# Editing a minibinder against an Aeromonas serine peptidase

The surface this binder covers is the edge of a β-strand, together with the helices and loops on either side. It belongs to a prolyl oligopeptidase family serine peptidase from Aeromonas, and the sequence shown may be a single domain of that protein.

Target: MGNQEKVKSPLLIIQGGMDTSVSPQKTDKMMQRLKALGKSNIEYRRYEALDHGLKNSDGKSQRKEVVNDINMWLKSKLSNPNQ

Starting minibinder, 87 residues: MSELLKYLMENAVFFVLNPLDEEMAELIAKTLGLELVHIFELKGNTYFLMRSKDGNIYVFADSKDPEEVEESELEIIEEVVKALENQ

The two are predicted to dock like this:
């Protein structure tokens, strides 16, 4: 039996704050539990004004903005951002 | 476990979004410069396997249960290994 601890890959979770299909409160509680367990591989991005389809209150898609945020996050994980 | 499996356990990057339909997956791939390699289902979640030009592996999960995705990492990466070995 191996005695080495598992190495966990980075995980980014995206949640709309106005999402009625996946409860933001449930996701918040899950993140609190994972933090209490010491999970350091998980980052959580809550978009307060976006619904399940990542649309804002005007019904306009913010998918491009969310994908751009993913890109920026990924770049920061792979290298230091230029300043 | 295999060396590829060990490498991916340390180096693959996971994302959870819901919904993640094919239009959103295409936008992600185009914007990030990734190739969509494979789509598979596991335990009711859908996974989009993407690969960079440098060979880095990114897995985008369409899932209502991010904790399940986190807990299923090994099973997900086993499917990724199968997909990459069948190329």
């Amino acid at each position: 039996m191996g005695n080495q601890e598992k190495v966990k890959s980075p995980l980014l979770i995206i949640q709309g704050g106005m999402d009625t299909s996946v409860s933001p409160q449930k996701t918040d509680k899950m993140m609190q539990r994972l933090k209490a367990l010491g999970k350091s591989n998980i980052e959580y991005r809550r978009y307060e004004a976006l619904d399940h389809g990542l649309k804002n209150s005007d019904g306009k898609s913010q998918r491009k903005e969310v994908v751009n945020d993913i890109n920026m996050w990924l770049k920061s994980k792979l290298s230091n951002p230029n300043q | 476990m295999s060396e590829l499996l060990k490498y991916l356990m340390e180096n693959a990057v996971f994302f959870v979004l819901n919904p993640l339909d094919e239009e959103m997956a295409e936008l992600i791939a185009k914007t990030l410069g990734l190739e969509l390699v494979h789509i598979f289902e596991l335990k009711g979640n859908t996974y989009f396997l993407m690969r960079s030009k440098d060979g880095n592996i990114y897995v985008f999960a369409d899932s209502k249960d991010p904790e399940e995705v986190e807990e299923s990492e090994l099973e997900i990466i086993e499917e990724v290994v199968k997909a990459l070995e069948n190329q």

The binder's first strand pairs with the target backbone at P10, L12 and I14. On one side, its second helix lies against target R63, V67 and N71. On the other, its third helix meets target M30 and R33.

All structures and binding outcomes here are computed predictions, not measurements. Each step edits the parent sequence, meaning the best design so far, and is compared with it.

## Step 1: F15->L, I28->T, E70->D

Binder F15, in the first strand, rests on target L12, I70 and W73. In the second helix, I28 touches target V67. In the third, E70 meets target L11 and I42 and forms a salt bridge with K39.

These edits loosen the predicted grip and are dropped. The binder shifts, and all three new residues only graze the target. Shorter side chains probably fail to reach their partners, though no single edit can be blamed.

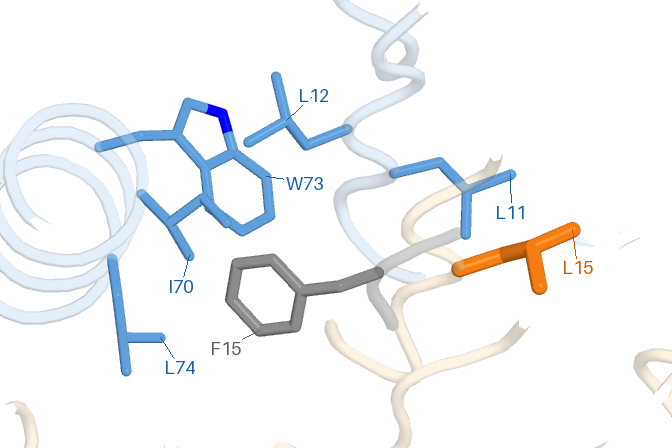
F15->L near target L12, I70 and W73, with the old side chain gray, the new one orange and target residues blue. In every panel, a dashed line is a polar contact in that particular model; the discussion ignores those that don't recur across predictions.

## Step 2: F14->L, P19->T, E67->P

Binder F14 pairs with the target strand and touches its S9 and L11. Loop residue P19 contacts target H52, and third-helix E67 meets target M30 and R33.

Taken together, the edits appear to disfavor predicted binding and are discarded. In a shifted pose, L14 touches target W73, T19 touches target L54, and P67 keeps target M30 without the salt bridge to R33. Lost strand pairing at position 14 and lost charge pairing may both contribute.

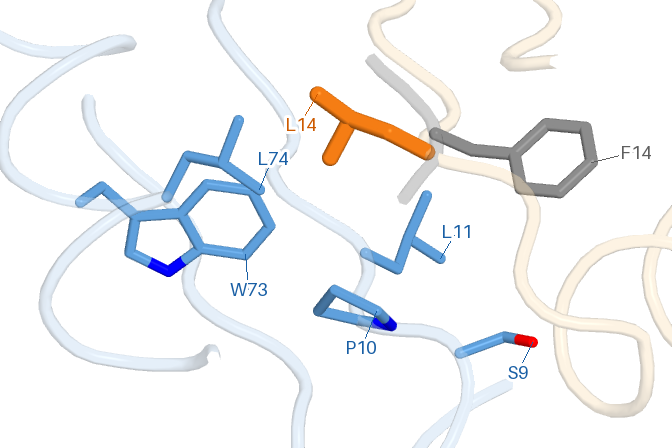
F14->L near target S9, P10, L11 and W73.

## Step 3: M9->I, D21->E, L32->H

In the binder's first helix, the M9 backbone hydrogen-bonds to target S9. Loop residue D21 forms a salt bridge with target R63, and second-helix L32 lies against target N71.

The edits render the binder far less potent in the prediction, and the parent sequence stays. No reliable bound arrangement emerges, so contacts cannot explain the loss.

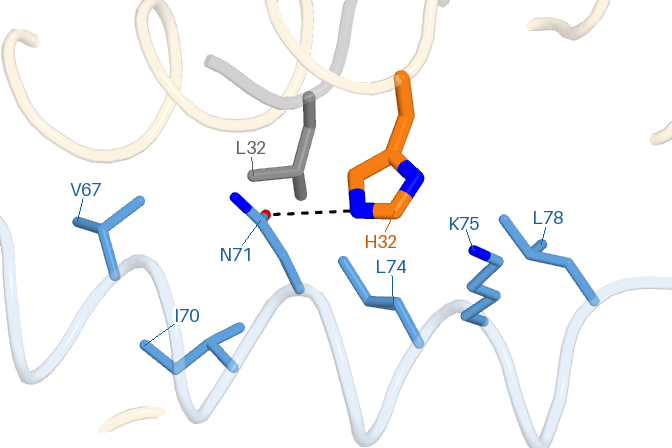
L32->H near target V67, N71 and L74.

## Step 4: Y58->R

Binder Y58, in the fourth strand, leans on target L74.

It seems that this edit, placed in the parent sequence, is unfavorable to modelled binding, so tyrosine stays. R58 merely brushes target L78, the binder moves, and its third helix loses contacts with target I13 and M30. A flexible, charged side chain is probably a poor substitute for a ring against leucine.

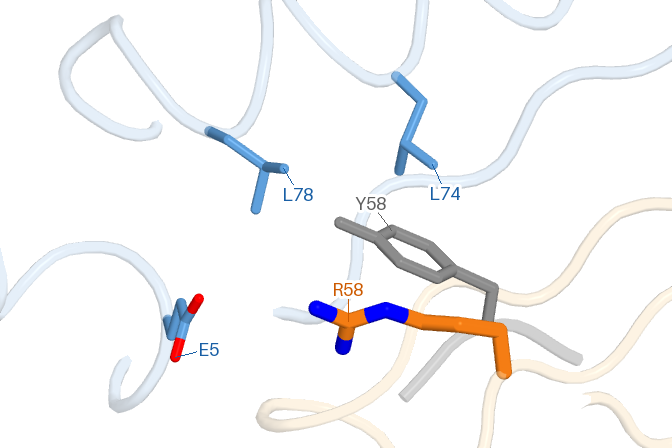
Y58->R near target L74 and L78.

## Step 5: F14->Y, P19->D, E67->R

Binder F14 lies along target S9 and L11, P19 touches target H52, and E67 pairs with target R33.

The predicted call is far worse, and the edits are dropped. The binder cannot be placed with confidence. Repulsion between the new arginine and target R33 is plausible, but nothing separates it from the other edits.

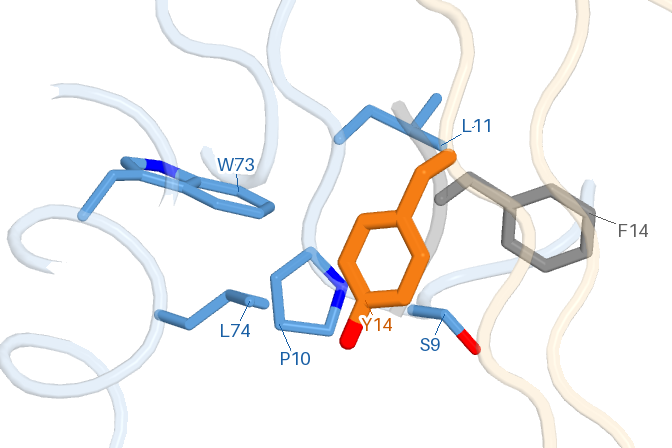
F14->Y near target S9, P10 and L11.

## Step 6: L32->Q

Binder L32, in the second helix, sits against the polar target residue N71.

The predicted grip stays about as it was, and the parent sequence is kept. Q32 hydrogen-bonds to target N71 and reaches L74, but the pose shifts and binder V13 leaves target W73 and L74. The gains and losses may cancel.

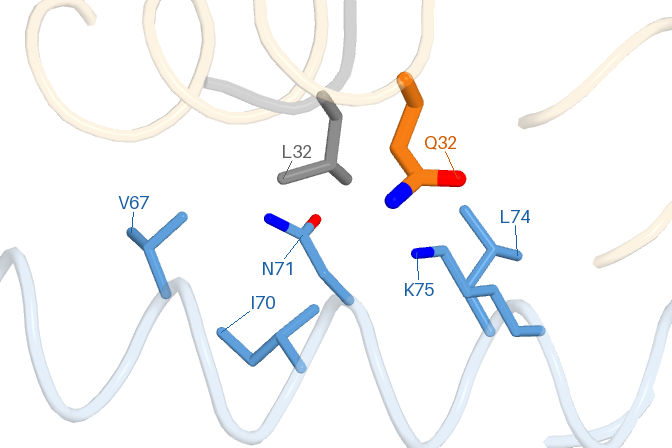
L32->Q near target N71 and L74.

## Step 7: A12->Y

Binder A12, in the loop before the first strand, hydrogen-bonds through its backbone to target S9.

On its own, the edit appears to disfavor predicted binding, so alanine stays. Y12 only skims target K6, S9 and P10, and the backbone bond disappears as the binder shifts. The ring may be too bulky for so close an approach.

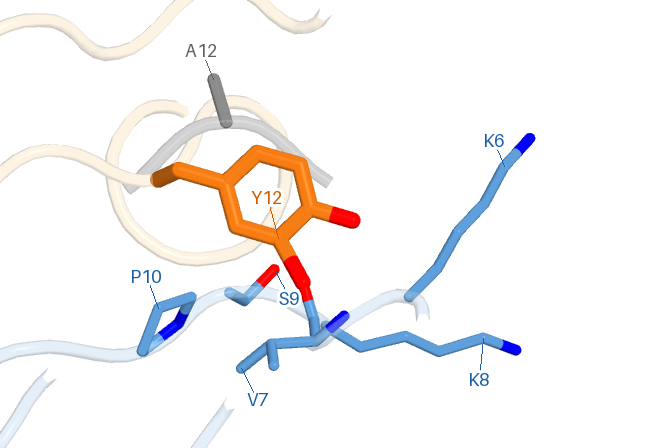
A12->Y near target K6, S9 and P10, with the old binder laid onto the new pose.

## Step 8: P19->K, M24->F, E73->Q

Binder P19 touches target H52. In the second helix, M24 rests on target R63 and V67, and in the third, E73 hydrogen-bonds to target S9.

These edits render the binder far more potent in the prediction, and all three enter the parent sequence. K19 keeps target H52, F24 adds target L54, and Q73 lies against target V7. Binder M9 also gains a backbone bond with target K8. Fuller hydrophobic packing and removal of a charge near target V7 could both help, but the credit belongs to the set.

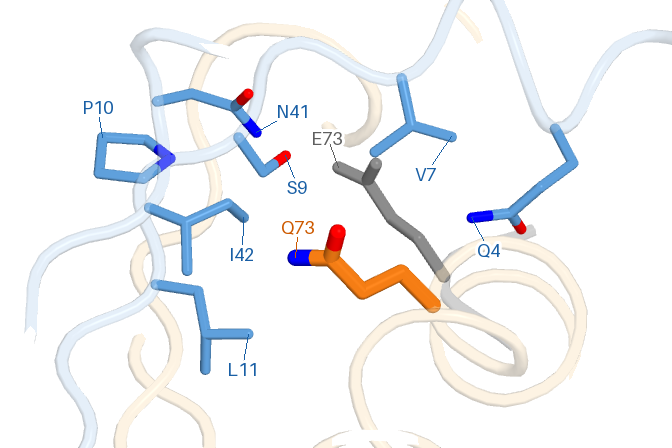
E73->Q near target V7, S9 and L11.

## Step 9: L17->F

Binder L17, at the end of the first strand, touches target I14.

This edit seems favorable to modelled binding and joins the parent sequence. F17 retains target I14 and extends to L54 and I70. The larger ring probably fills a hydrophobic hollow where the target's strand, loop and helix meet.

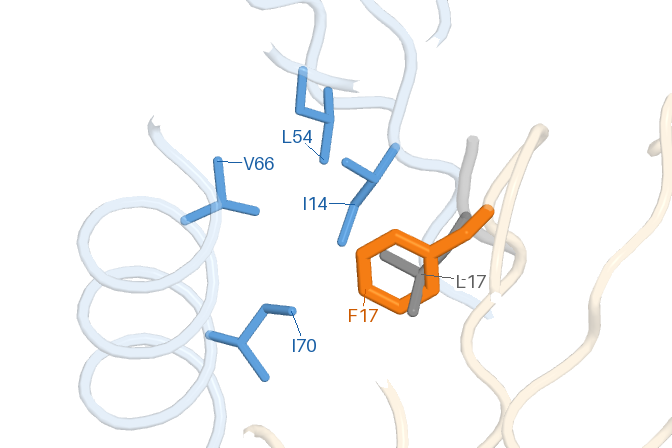
L17->F near target I14, L54 and I70.

## Step 10: A12->Q, L32->D, Q73->A

Binder A12 bonds to target S9, L32 now touches target V67 and N71, and Q73 lies on target V7 and L11.

The computed call is far worse, and none of the edits is kept. Q12 preserves the backbone bond, but D32 loses target V67 and A73 loses target L11. Binder F17 also parts from target L54. A carboxylate beside a largely nonpolar helix face is a reasonable suspect, although it is not tested alone.

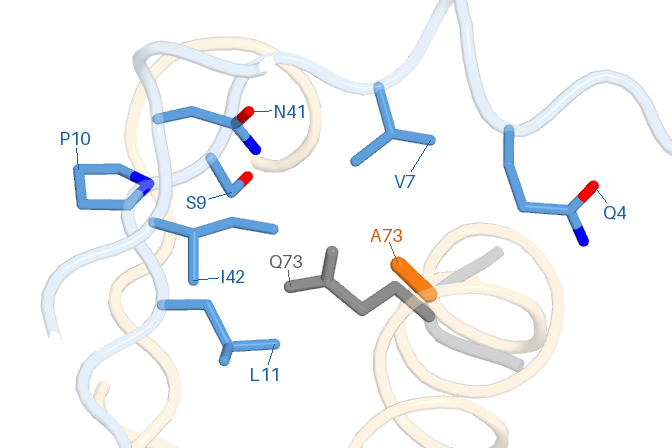
Q73->A near target V7 and L11.

## Step 11: T31->E

Binder T31, in the second helix, touches target V67.

The predicted grip is essentially unchanged, and threonine stays. E31 still contacts target V67, perhaps using its carbon chain while its charge faces water.

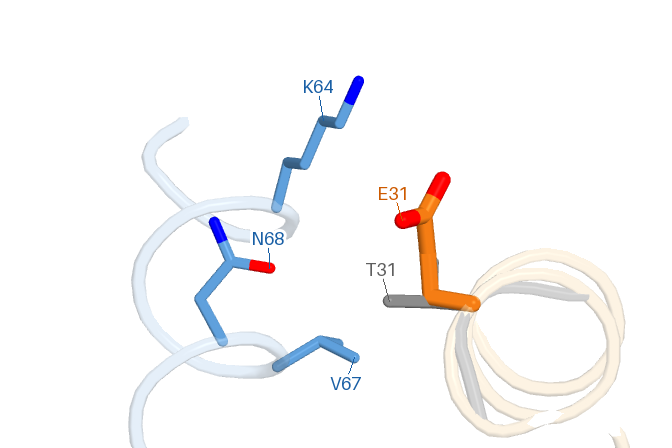
T31->E near target K64, V67 and N68.

## Step 12: F24->L

Binder F24 spans target L54, R63 and V67.

Taken on its own, the edit appears neutral for predicted binding and is not adopted. L24 keeps only target R63, while binder L27 and I28 settle onto target V67. These neighbors may compensate, which suggests that the ring is dispensable in this parent sequence.

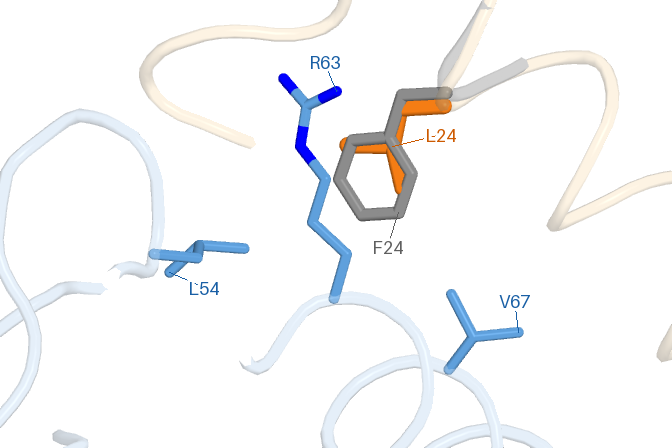
F24->L near target L54, R63 and V67.

## Step 13: F24->Q

The same binder ring, lying on target L54, R63 and V67, now gives way to an amide.

The edit renders the binder less potent in the prediction and is dropped. Like leucine, Q24 keeps only target R63. This time, however, binder D21 loses its salt bridge and binder L27 leaves target R63 and K64. A nonpolar residue at position 24 probably helps seat this whole stretch.

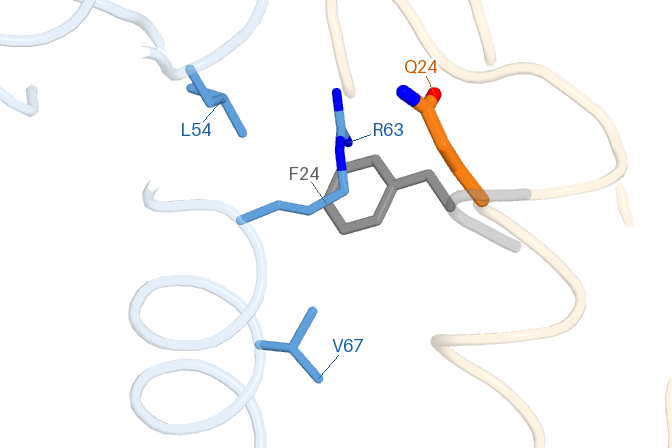
F24->Q near target L54, R63 and V67.

## Step 14: Q73->V

Binder Q73, in the third helix, rests on target V7 and L11.

The edit seems inconsequential for modelled binding, and glutamine stays. V73 makes only glancing contact with target Q4, V7 and L11, so close packing here appears optional. That hints that Q73->A is not the main cause of the loss in step 10.

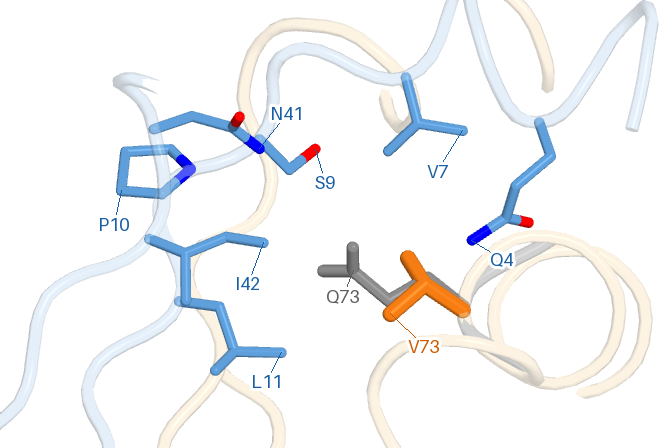
Q73->V near target Q4, V7 and L11.

## Step 15: M9->T, N18->Q, K64->P

Binder M9 touches target K6 and V7 and makes backbone bonds with K8 and S9. In the binder's loops, N18 meets target Q15 and V22, and K64 meets target V22.

The predicted call is no real difference, so the parent sequence stands. T9 keeps the backbone bonds without the packing, Q18 adds hydrogen bonds to target Q15 and the I14 backbone, and P64 scarcely reaches target V22. New polar bonds may offset the lost packing.

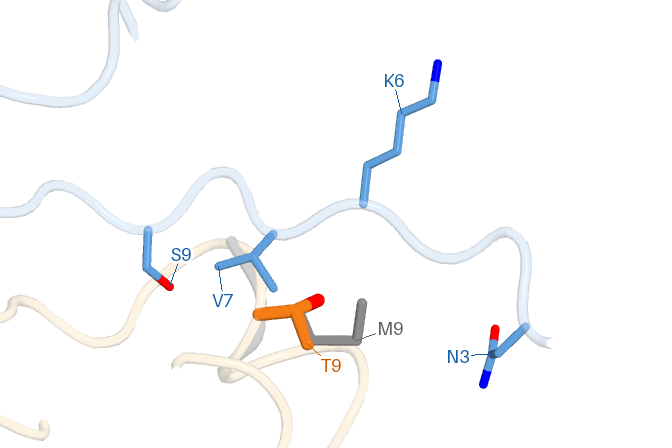
M9->T near target K6, V7 and S9.

## Step 16: F17->M

Binder F17 bridges target I14, L54 and I70.

The edit loosens the predicted grip and is discarded. M17 touches only target I14, as leucine does in the starting design. Methionine is hydrophobic, but its slim, flexible chain apparently cannot fill the space that the ring occupies.

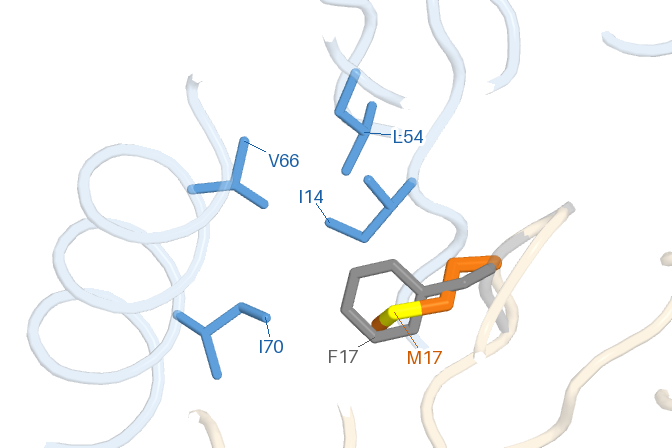
F17->M near target I14, L54 and I70.

## Step 17: E67->D

Binder E67 lies on target M30 and forms a salt bridge with target R33.

By itself, the edit appears neutral for computed binding, and glutamate stays. D67 preserves both interactions, probably because the long arginine can accommodate a shorter acid.

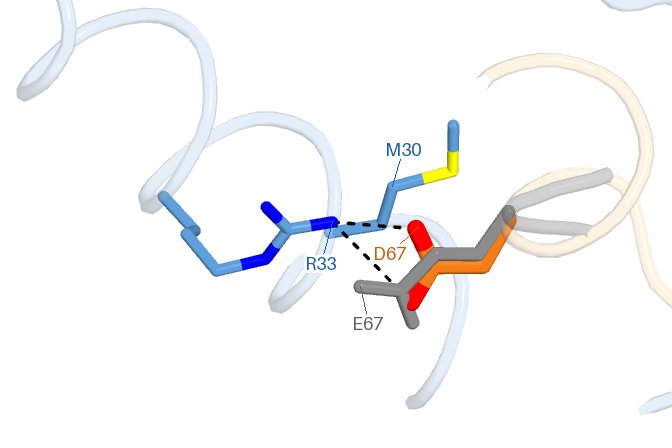
E67->D near target M30 and R33.

## Step 18: F17->I

Binder F17, against target I14, L54 and I70, is exchanged for a β-branched residue.

The edit renders the binder less potent in the prediction, so phenylalanine stays. I17 reaches only target I14. Isoleucine generally suits strands, but the comparison with leucine, methionine and phenylalanine suggests that size and shape matter more here.

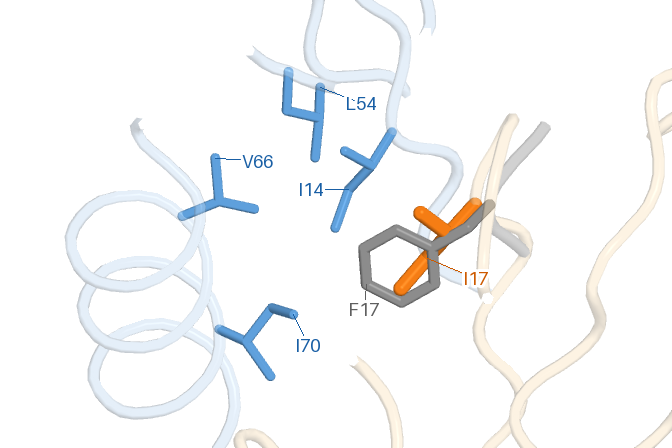
F17->I near target I14, L54 and I70.

## What this target wants from a binder

The best design is the parent sequence made in step 9. It carries L17->F, P19->K, M24->F and E73->Q, and it is predicted to bind far better than the start, with a confidently modelled interface.

Final design: MSELLKYLMENAVFFVFNKLDEEFAELIAKTLGLELVHIFELKGNTYFLMRSKDGNIYVFADSKDPEEVEESQLEIIEEVVKALENQ

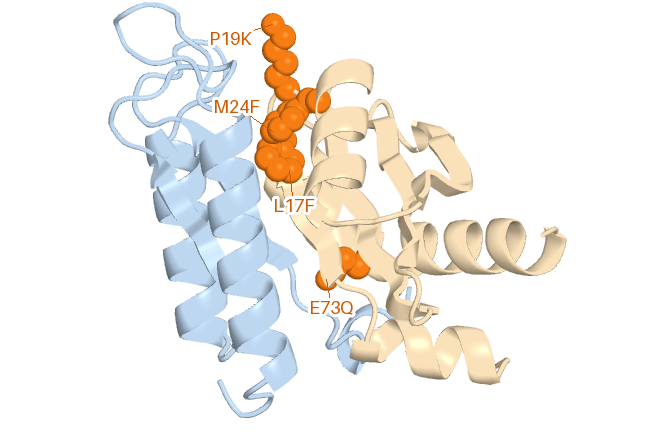
The final complex, with the target pale blue, the binder pale orange and side chains that differ from the start as orange spheres.

The predictions favor a binder strand that pairs with the target through F14 and V16 and covers its hydrophobic surface with F15 and F17. The clearest preference is for phenylalanine at position 17, where it reaches target L54 and I70 and outperforms three other nonpolar residues. Around this core, they favor phenylalanine or leucine at binder position 24, tyrosine over arginine at 58, and alanine over tyrosine at 12.

At the rim, binder D21, E67 and E70 pair with target R63, R33 and K39, respectively, and either acid serves at 67. Binder position 31 tolerates glutamate, 32 glutamine and 73 valine. Binder K19 and Q73 arrive as part of a favorable set, so their separate benefits remain uncertain.

For predicted binding, avoid a smaller side chain at binder position 17, a polar one at 24, a bulky ring at 12 and a positive charge at 58. Combined edits give weaker grounds for caution about replacing F14 or F15, placing aspartate or histidine at 32, and removing the acid at 67.